Notebook: sequential substitutions in a minibinder against an Enterobacteriaceae transposase

The target is a transposase from Enterobacteriaceae; the sequence used may be one domain of it.

Target sequence: MSRKYLIRITELERLLSEQAEALRQKDQQLSLVEETEAFLRSALARAEEKIEEEEREIEHLRAQTEKMRRMLFGTRSEKLKREVEQAEAQLKQREQESDRYSGREDDPQVPRQLRQSRHRRPLPAHLRKRLARTVLIF

Starting binder, the first working design: MEELIRRVTRSTRELAELVWQRQVRLLRREYPGMPPSSPEFQDMAAEMREIITAAANAGIERITRRLRELDAQ

All structures here, and every gain or loss in binding, come from computation; nothing was measured at the bench.

1. Trial 1 makes the double substitution E40W/E50P in the binder's second helix. Against the working design, the pair is predicted to be harmful. Before the change, E40 only grazes the target's R121, and E50 has no steady contact with the target. Afterwards the model gives no placement of the binder that can be trusted, so new contacts for W40 and P50 cannot be read. Since little contact was at stake, the interface does not explain the loss. Proline commonly disrupts a helix, which may contribute, but the two changes were not separated. The working design is unchanged.

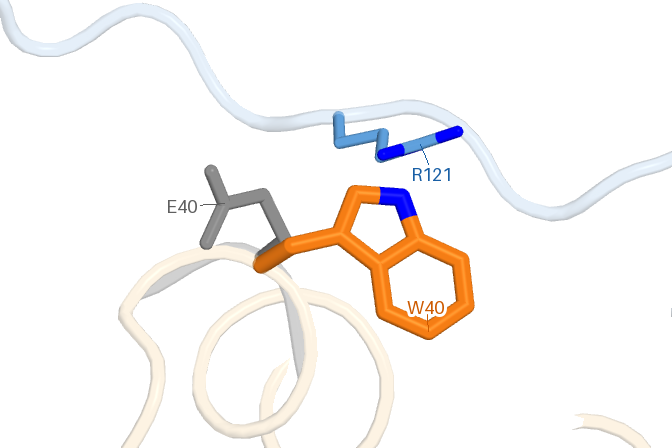
Close-up of E40W, the variant laid onto the earlier design's pose, with the target's R121 drawn; old side chain gray, new one orange, target residues blue. Dashes in these pictures mark polar contacts in a single prediction; a bond that most other predictions lack is treated as absent in the text.

2. Trial 2 combines R66E/L70T, both late in the binder's second helix. This pair, too, is predicted to be harmful. In the working design R66 lies against the target's L32, and L70 covers the target's Q28 and Q29. E66 does no more than brush L32, while T70 keeps Q29 but loses Q28. Elsewhere, the binder's V8 trades the target's T36 for V33. The likely reason is lost contact area, as threonine is smaller and less greasy than leucine, though the pair leaves each share unknown. The starting binder stays in place.

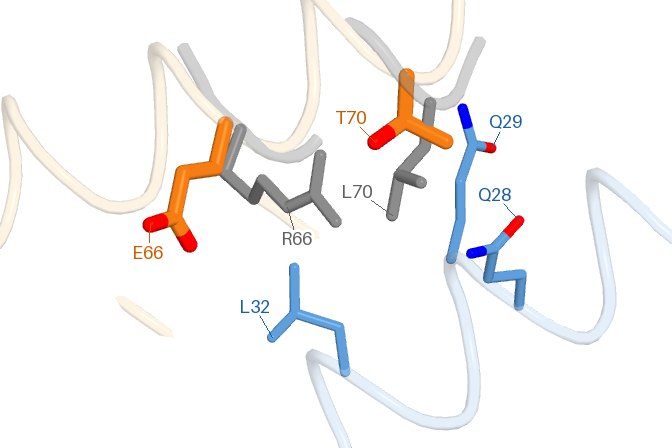
Close-up of L70T and R66E, with the target's Q28, Q29 and L32 drawn.

3. Trial 3 replaces two arginines of the binder's first helix, R7Y/R22Y. The result is predicted to be harmful relative to the working design. R7 rests on the target's V33 and E37 and forms a salt bridge with E37. R22 touches the target's K50 and I51 and pairs with E54, although it also sits close to the like charge of K50. With both tyrosines present, no reliable pose emerges. Tyrosine carries no positive charge, so losing two salt bridges to acidic target residues is a plausible cause; which position matters more is unresolved. Nothing is carried forward.

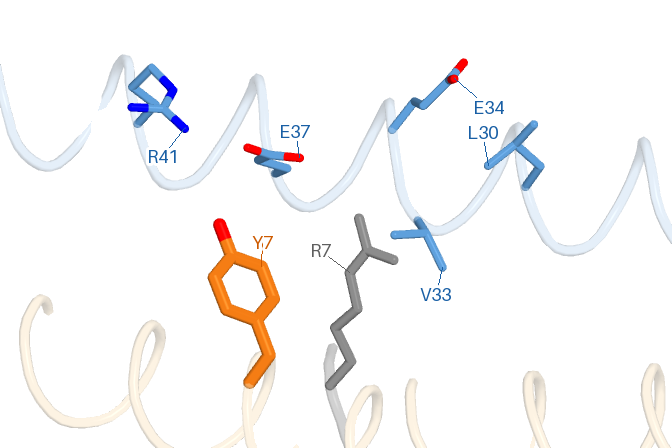
Close-up of R7Y, with the target's L30, V33, E34, E37 and R41 drawn.

4. Trial 4 is a single substitution, L67H, in the binder's second helix. It is predicted to be harmful. L67 sits against the target's Q29, L32 and V33, two of them greasy. Once histidine takes its place, the model no longer commits to a bound arrangement, so H67 has no contacts worth describing. Histidine is more polar than leucine and probably suits the L32 and V33 surface less well. L67 therefore remains in the working design.

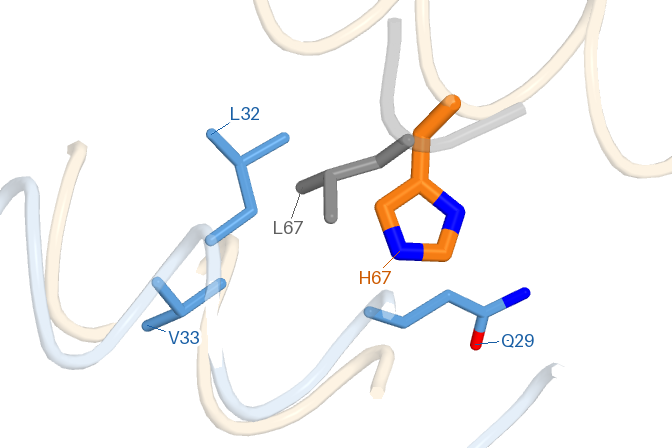
Close-up of L67H, the variant laid onto the earlier design's pose, with the target's Q29, L32 and V33 drawn.

5. Trial 5 tests R25Y in the binder's first helix. The substitution is predicted to be harmless, with binding about level with the working design. R25 lies on the target's I51 and makes a salt bridge with E55; Y25 gives up both and just skims E55. The binder's R29 also loses its contact with the target's I58, while the backbone of the binder's L70 gains a hydrogen bond to the target's Q25. It seems that the R25 salt bridge contributes little overall, perhaps because these other shifts offset it. A tie does not displace the working design, so R25 stays.

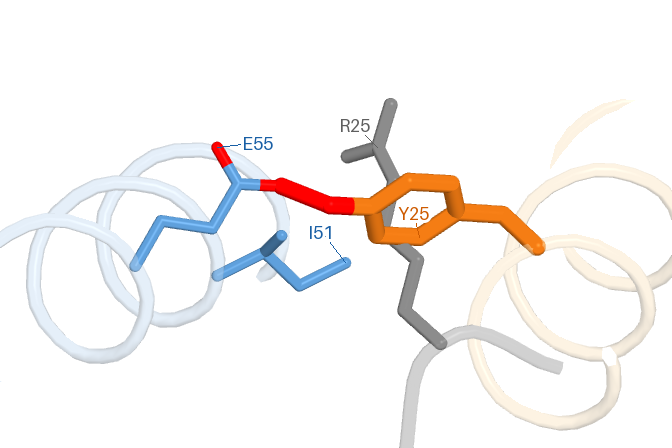
Close-up of R25Y, with the target's I51 and E55 drawn.

6. Trial 6 changes M48K in the binder's second helix. Compared with the working design, it is predicted to be strongly harmful. M48 nestles against two target leucines, L123 and L131. With lysine there, the predicted complex loses its certainty and no dependable contact replaces the old ones. The probable problem is a charged side chain facing a greasy patch that offers it no partner. M48 is kept.

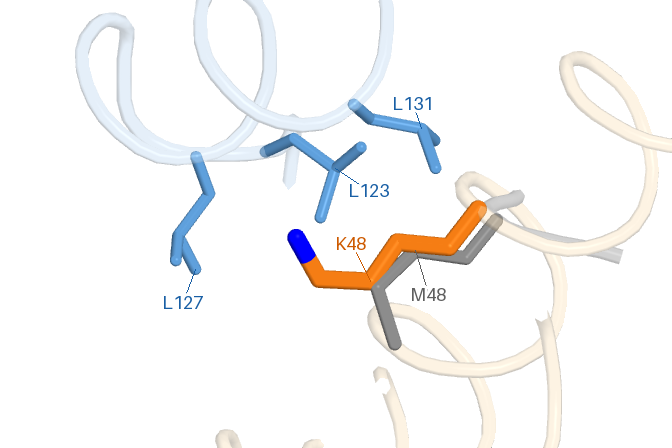
Close-up of M48K, the variant laid onto the earlier design's pose, with the target's L123, L127 and L131 drawn.

7. Trial 7 trims a side chain in the binder's first helix, L18G. It is predicted to be harmless, neither clearly better nor clearly worse than the working design. L18 covers the target's L44 and E48, whereas G18 has only a faint contact with L44. Meanwhile two hydrogen bonds appear elsewhere, from the binder's S11 to the target's E37 and from the binder's Q23 to the target's R130. These may make up for the lost leucine surface. The working design keeps L18.

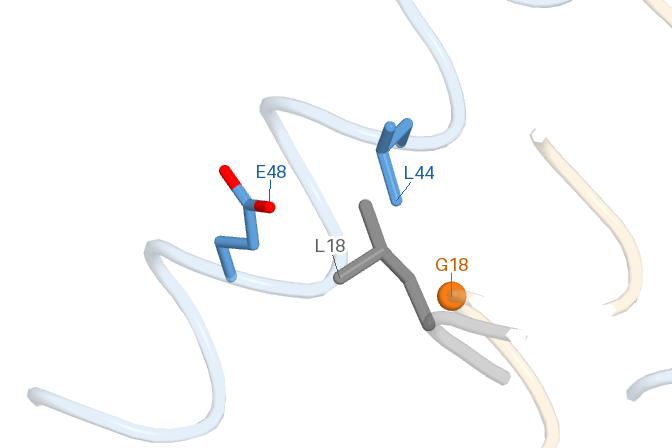
Close-up of L18G, with the target's L44 and E48 drawn.

8. Trial 8 introduces an acid in the binder's first helix, Q23E. This is predicted to be harmful, even though the local contacts look richer. Q23 rests on the target's L131; E23 keeps that contact and adds a salt bridge with the target's R130 and a hydrogen bond to T134. Farther along, the binder's R7 loses its packing against the target's V33 and E37, and R22 loses its salt bridge with E54. Those losses may outweigh the local gains, but the contacts alone do not settle it. Q23 stays in the working design.

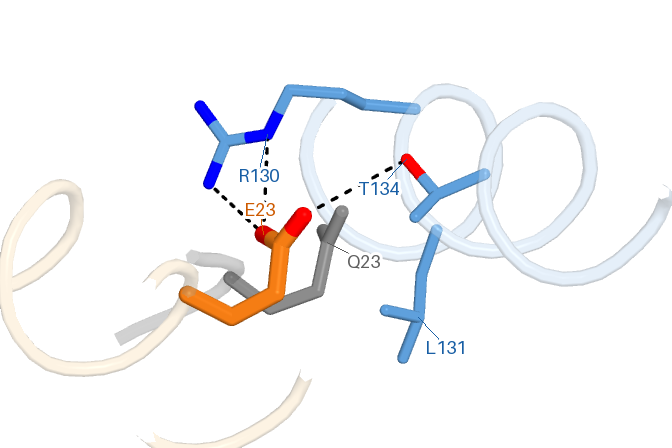
Close-up of Q23E, with the target's R130, L131 and T134 drawn.

9. Trial 9 lengthens an acidic side chain near the end of the binder's second helix, D71E. The change is predicted to be harmful. D71 holds a hydrogen bond to the target's Q29, and E71 lacks it, making only slight contact with the target's K26. The binder's R7 also comes away from V33 and E37, and its V8 from T36, while L26 picks up I51. Both residues are acids, so the added length of glutamate is the likely culprit. D71 is retained.

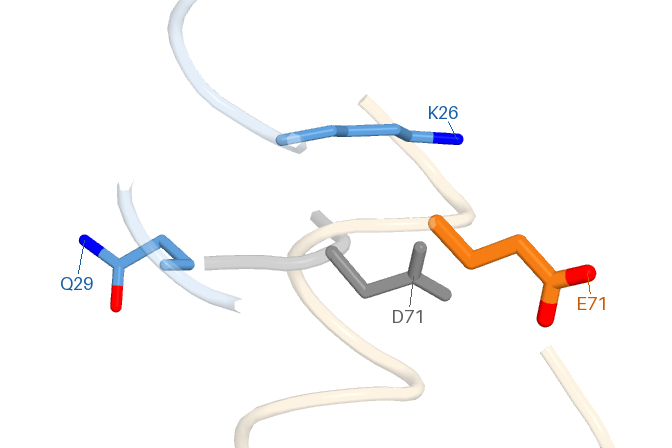
Close-up of D71E, with the target's K26 and Q29 drawn.

10. Trial 10 removes a whole side chain from the binder's first helix, R22G. Relative to the working design, this is predicted to be helpful. R22 touches the target's K50 and I51 and pairs with E54, but its charge also sits near that of K50; G22 merely grazes I51. Around it, the binder's L4 reaches the target's L30, S11 bonds to E37 and Q23 to R130, while L15 drops A43 and L70 drops Q28. Relief from the like charge of K50 may be worth more than the lost salt bridge. R22G is carried forward in the new working design.

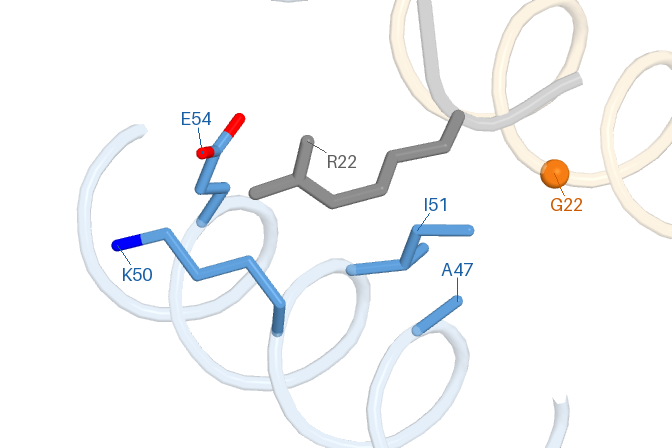
Close-up of R22G, with the target's A47, K50, I51 and E54 drawn.

11. Trial 11 builds on that design with L15Q/L70Y, one substitution in each binder helix. Together they are predicted to be strongly harmful. L15 sits among the target's L40, L44, I137 and F138, a thoroughly greasy setting, and L70 leans on Q29. With both replaced, the binding pose becomes untrustworthy. Putting polar glutamine into the greasy site is a reasonable suspect, but Y70 was present as well and the blame cannot be divided. Both leucines remain.

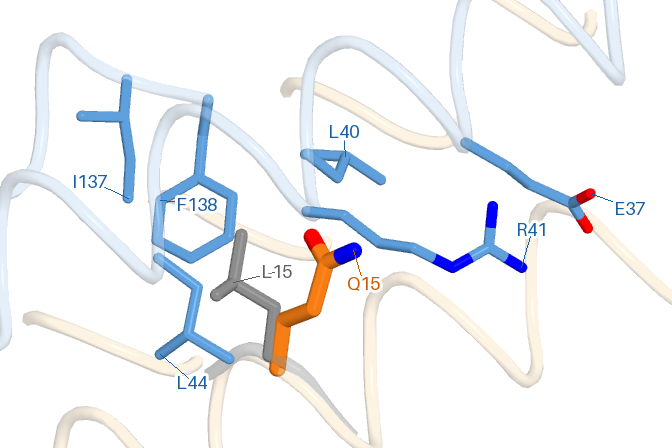
Close-up of L15Q, the variant laid onto the earlier design's pose, with the target's E37, L40, R41, L44, I137 and F138 drawn.

12. Trial 12 tries L26E in the binder's first helix. It is predicted to be strongly harmful. L26 touches the target's I51, E54, E55 and R130. After the substitution the model offers no firm pose. Although R130 could attract an acid, E54 and E55 would be expected to repel one, and the contact with I51 favors a greasy side chain. The working design keeps L26.

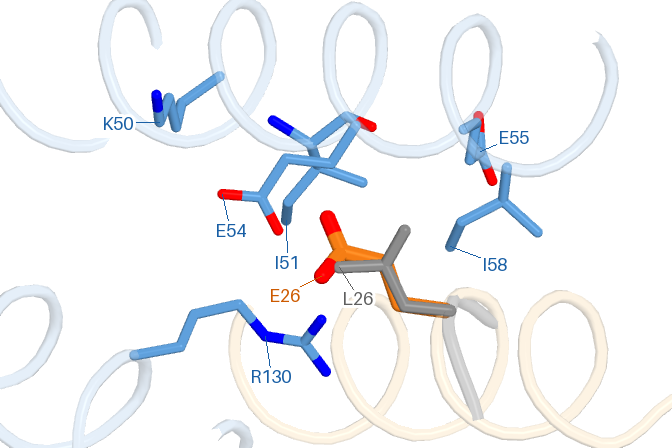
Close-up of L26E, the variant laid onto the earlier design's pose, with the target's K50, I51, E54, E55, I58 and R130 drawn.

13. Trial 13 makes S11D, also in the binder's first helix. The outcome is predicted to be harmful. S11 lies against the target's E37 and hydrogen-bonds to it. D11 stays beside E37, but the hydrogen bond is gone and two negative charges now sit close together. Repulsion between them is the simplest explanation. S11 is left as it was.

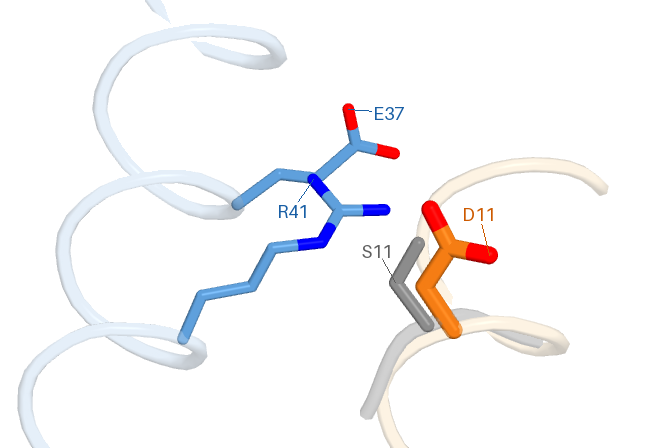
Close-up of S11D, with the target's E37 and R41 drawn.

14. Trial 14 fills an empty position in the binder's second helix, G59F. Compared with the working design, it is predicted to be helpful. G59 hardly meets the target's F138, while F59 settles against T36, F39, L40 and F138. The binder's Q23 gains a hydrogen bond to T134 and L70 regains Q28; in exchange, L4 loses L30, R7 its packing on E37, and S11 its hydrogen bond to E37. A large aromatic side chain probably pays here because the surrounding target surface is mostly greasy. G59F joins R22G in the working design.

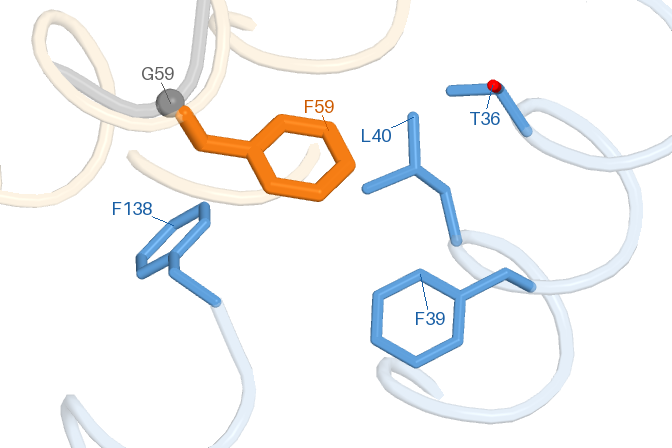
Close-up of G59F, with the target's T36, F39, L40 and F138 drawn.

15. Trial 15 pairs L18A/R25L in the binder's first helix. The combination is predicted to be helpful. L18 rests on the target's L44, and A18 only lightly meets L44, A47 and I51. R25 has a salt bridge with E55; L25 gives that up but lies against I51, E54, E55 and I58. The binder's R29 gains a salt bridge with E54, R7 regains packing on E37 and S11 reaches L40, whereas M1 loses Q29 and Q23 loses its hydrogen bonds to R130 and T134. Greasy contact of L25 with I51 and I58 may drive the gain, though the pair does not isolate it. Both substitutions enter the working design.

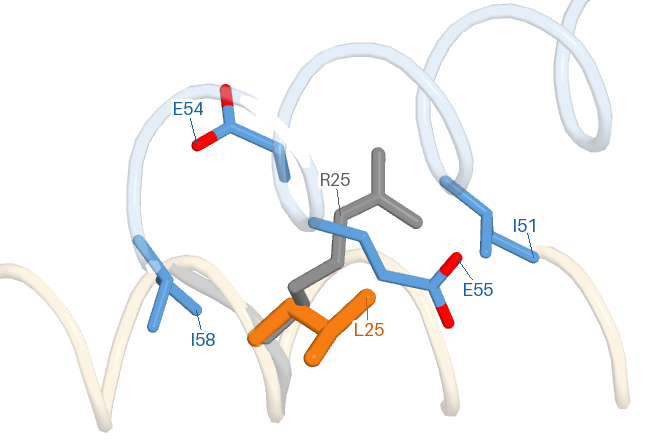
Close-up of R25L, the old binder laid onto the new pose, with the target's I51, E54, E55 and I58 drawn.

16. Trial 16 swaps a charged residue for a greasy one in the binder's first helix, R7I. It is predicted to be harmless, about equal to the working design. R7 packs against the target's E37 and forms a salt bridge with it; I7 keeps the packing alone. The binder's S11 gains a hydrogen bond to E37 and E40 meets R121, while L4 loses Q29. The new S11 bond may partly compensate for the missing salt bridge. With no advantage shown, R7 stays.

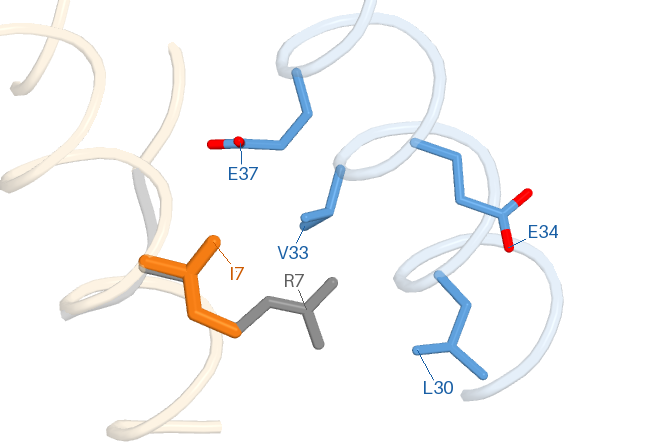
Close-up of R7I, with the target's L30, V33, E34 and E37 drawn.

The overall best is the design from trial 15, which carries R22G, G59F, L18A and R25L and is predicted to bind far better than the starting binder.

Final binder: MEELIRRVTRSTRELAEAVWQGQVLLLRREYPGMPPSSPEFQDMAAEMREIITAAANAFIERITRRLRELDAQ

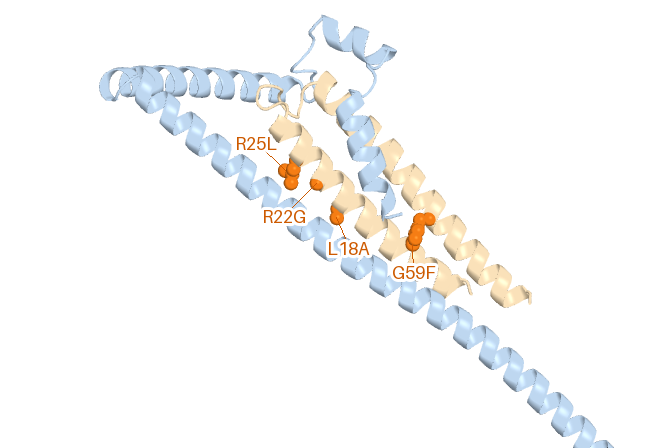
The whole final complex, target pale blue and binder pale orange, with the side chains that differ from the start shown as orange spheres.

Taken together, the predictions favor a binder that keeps greasy side chains on the target's greasy surfaces. Binder position 48 wants a side chain like methionine against L123 and L131, position 67 a leucine against L32 and V33, and position 26 a leucine near I51. Position 15 probably wants leucine beside L40, L44, I137 and F138, though its only test came with a second change. Position 59 rewards a large aromatic that reaches F39, L40 and F138.

Charge needs more care. At position 11, a small polar serine is favored over an acid beside the target's E37, and at position 71 aspartate is favored over the longer glutamate. An added salt bridge is no guarantee, as Q23E shows, and a lost one can be tolerated, as with R7I and R25Y. Position 22 does well with no side chain near K50. Position 18 tolerates glycine, and alanine there belongs to a helpful pair; leucine at position 25 belongs to the same pair, so its own share remains open. The predictions advise against lysine at position 48 and glutamate at position 26, and suggest caution with proline inside the second helix.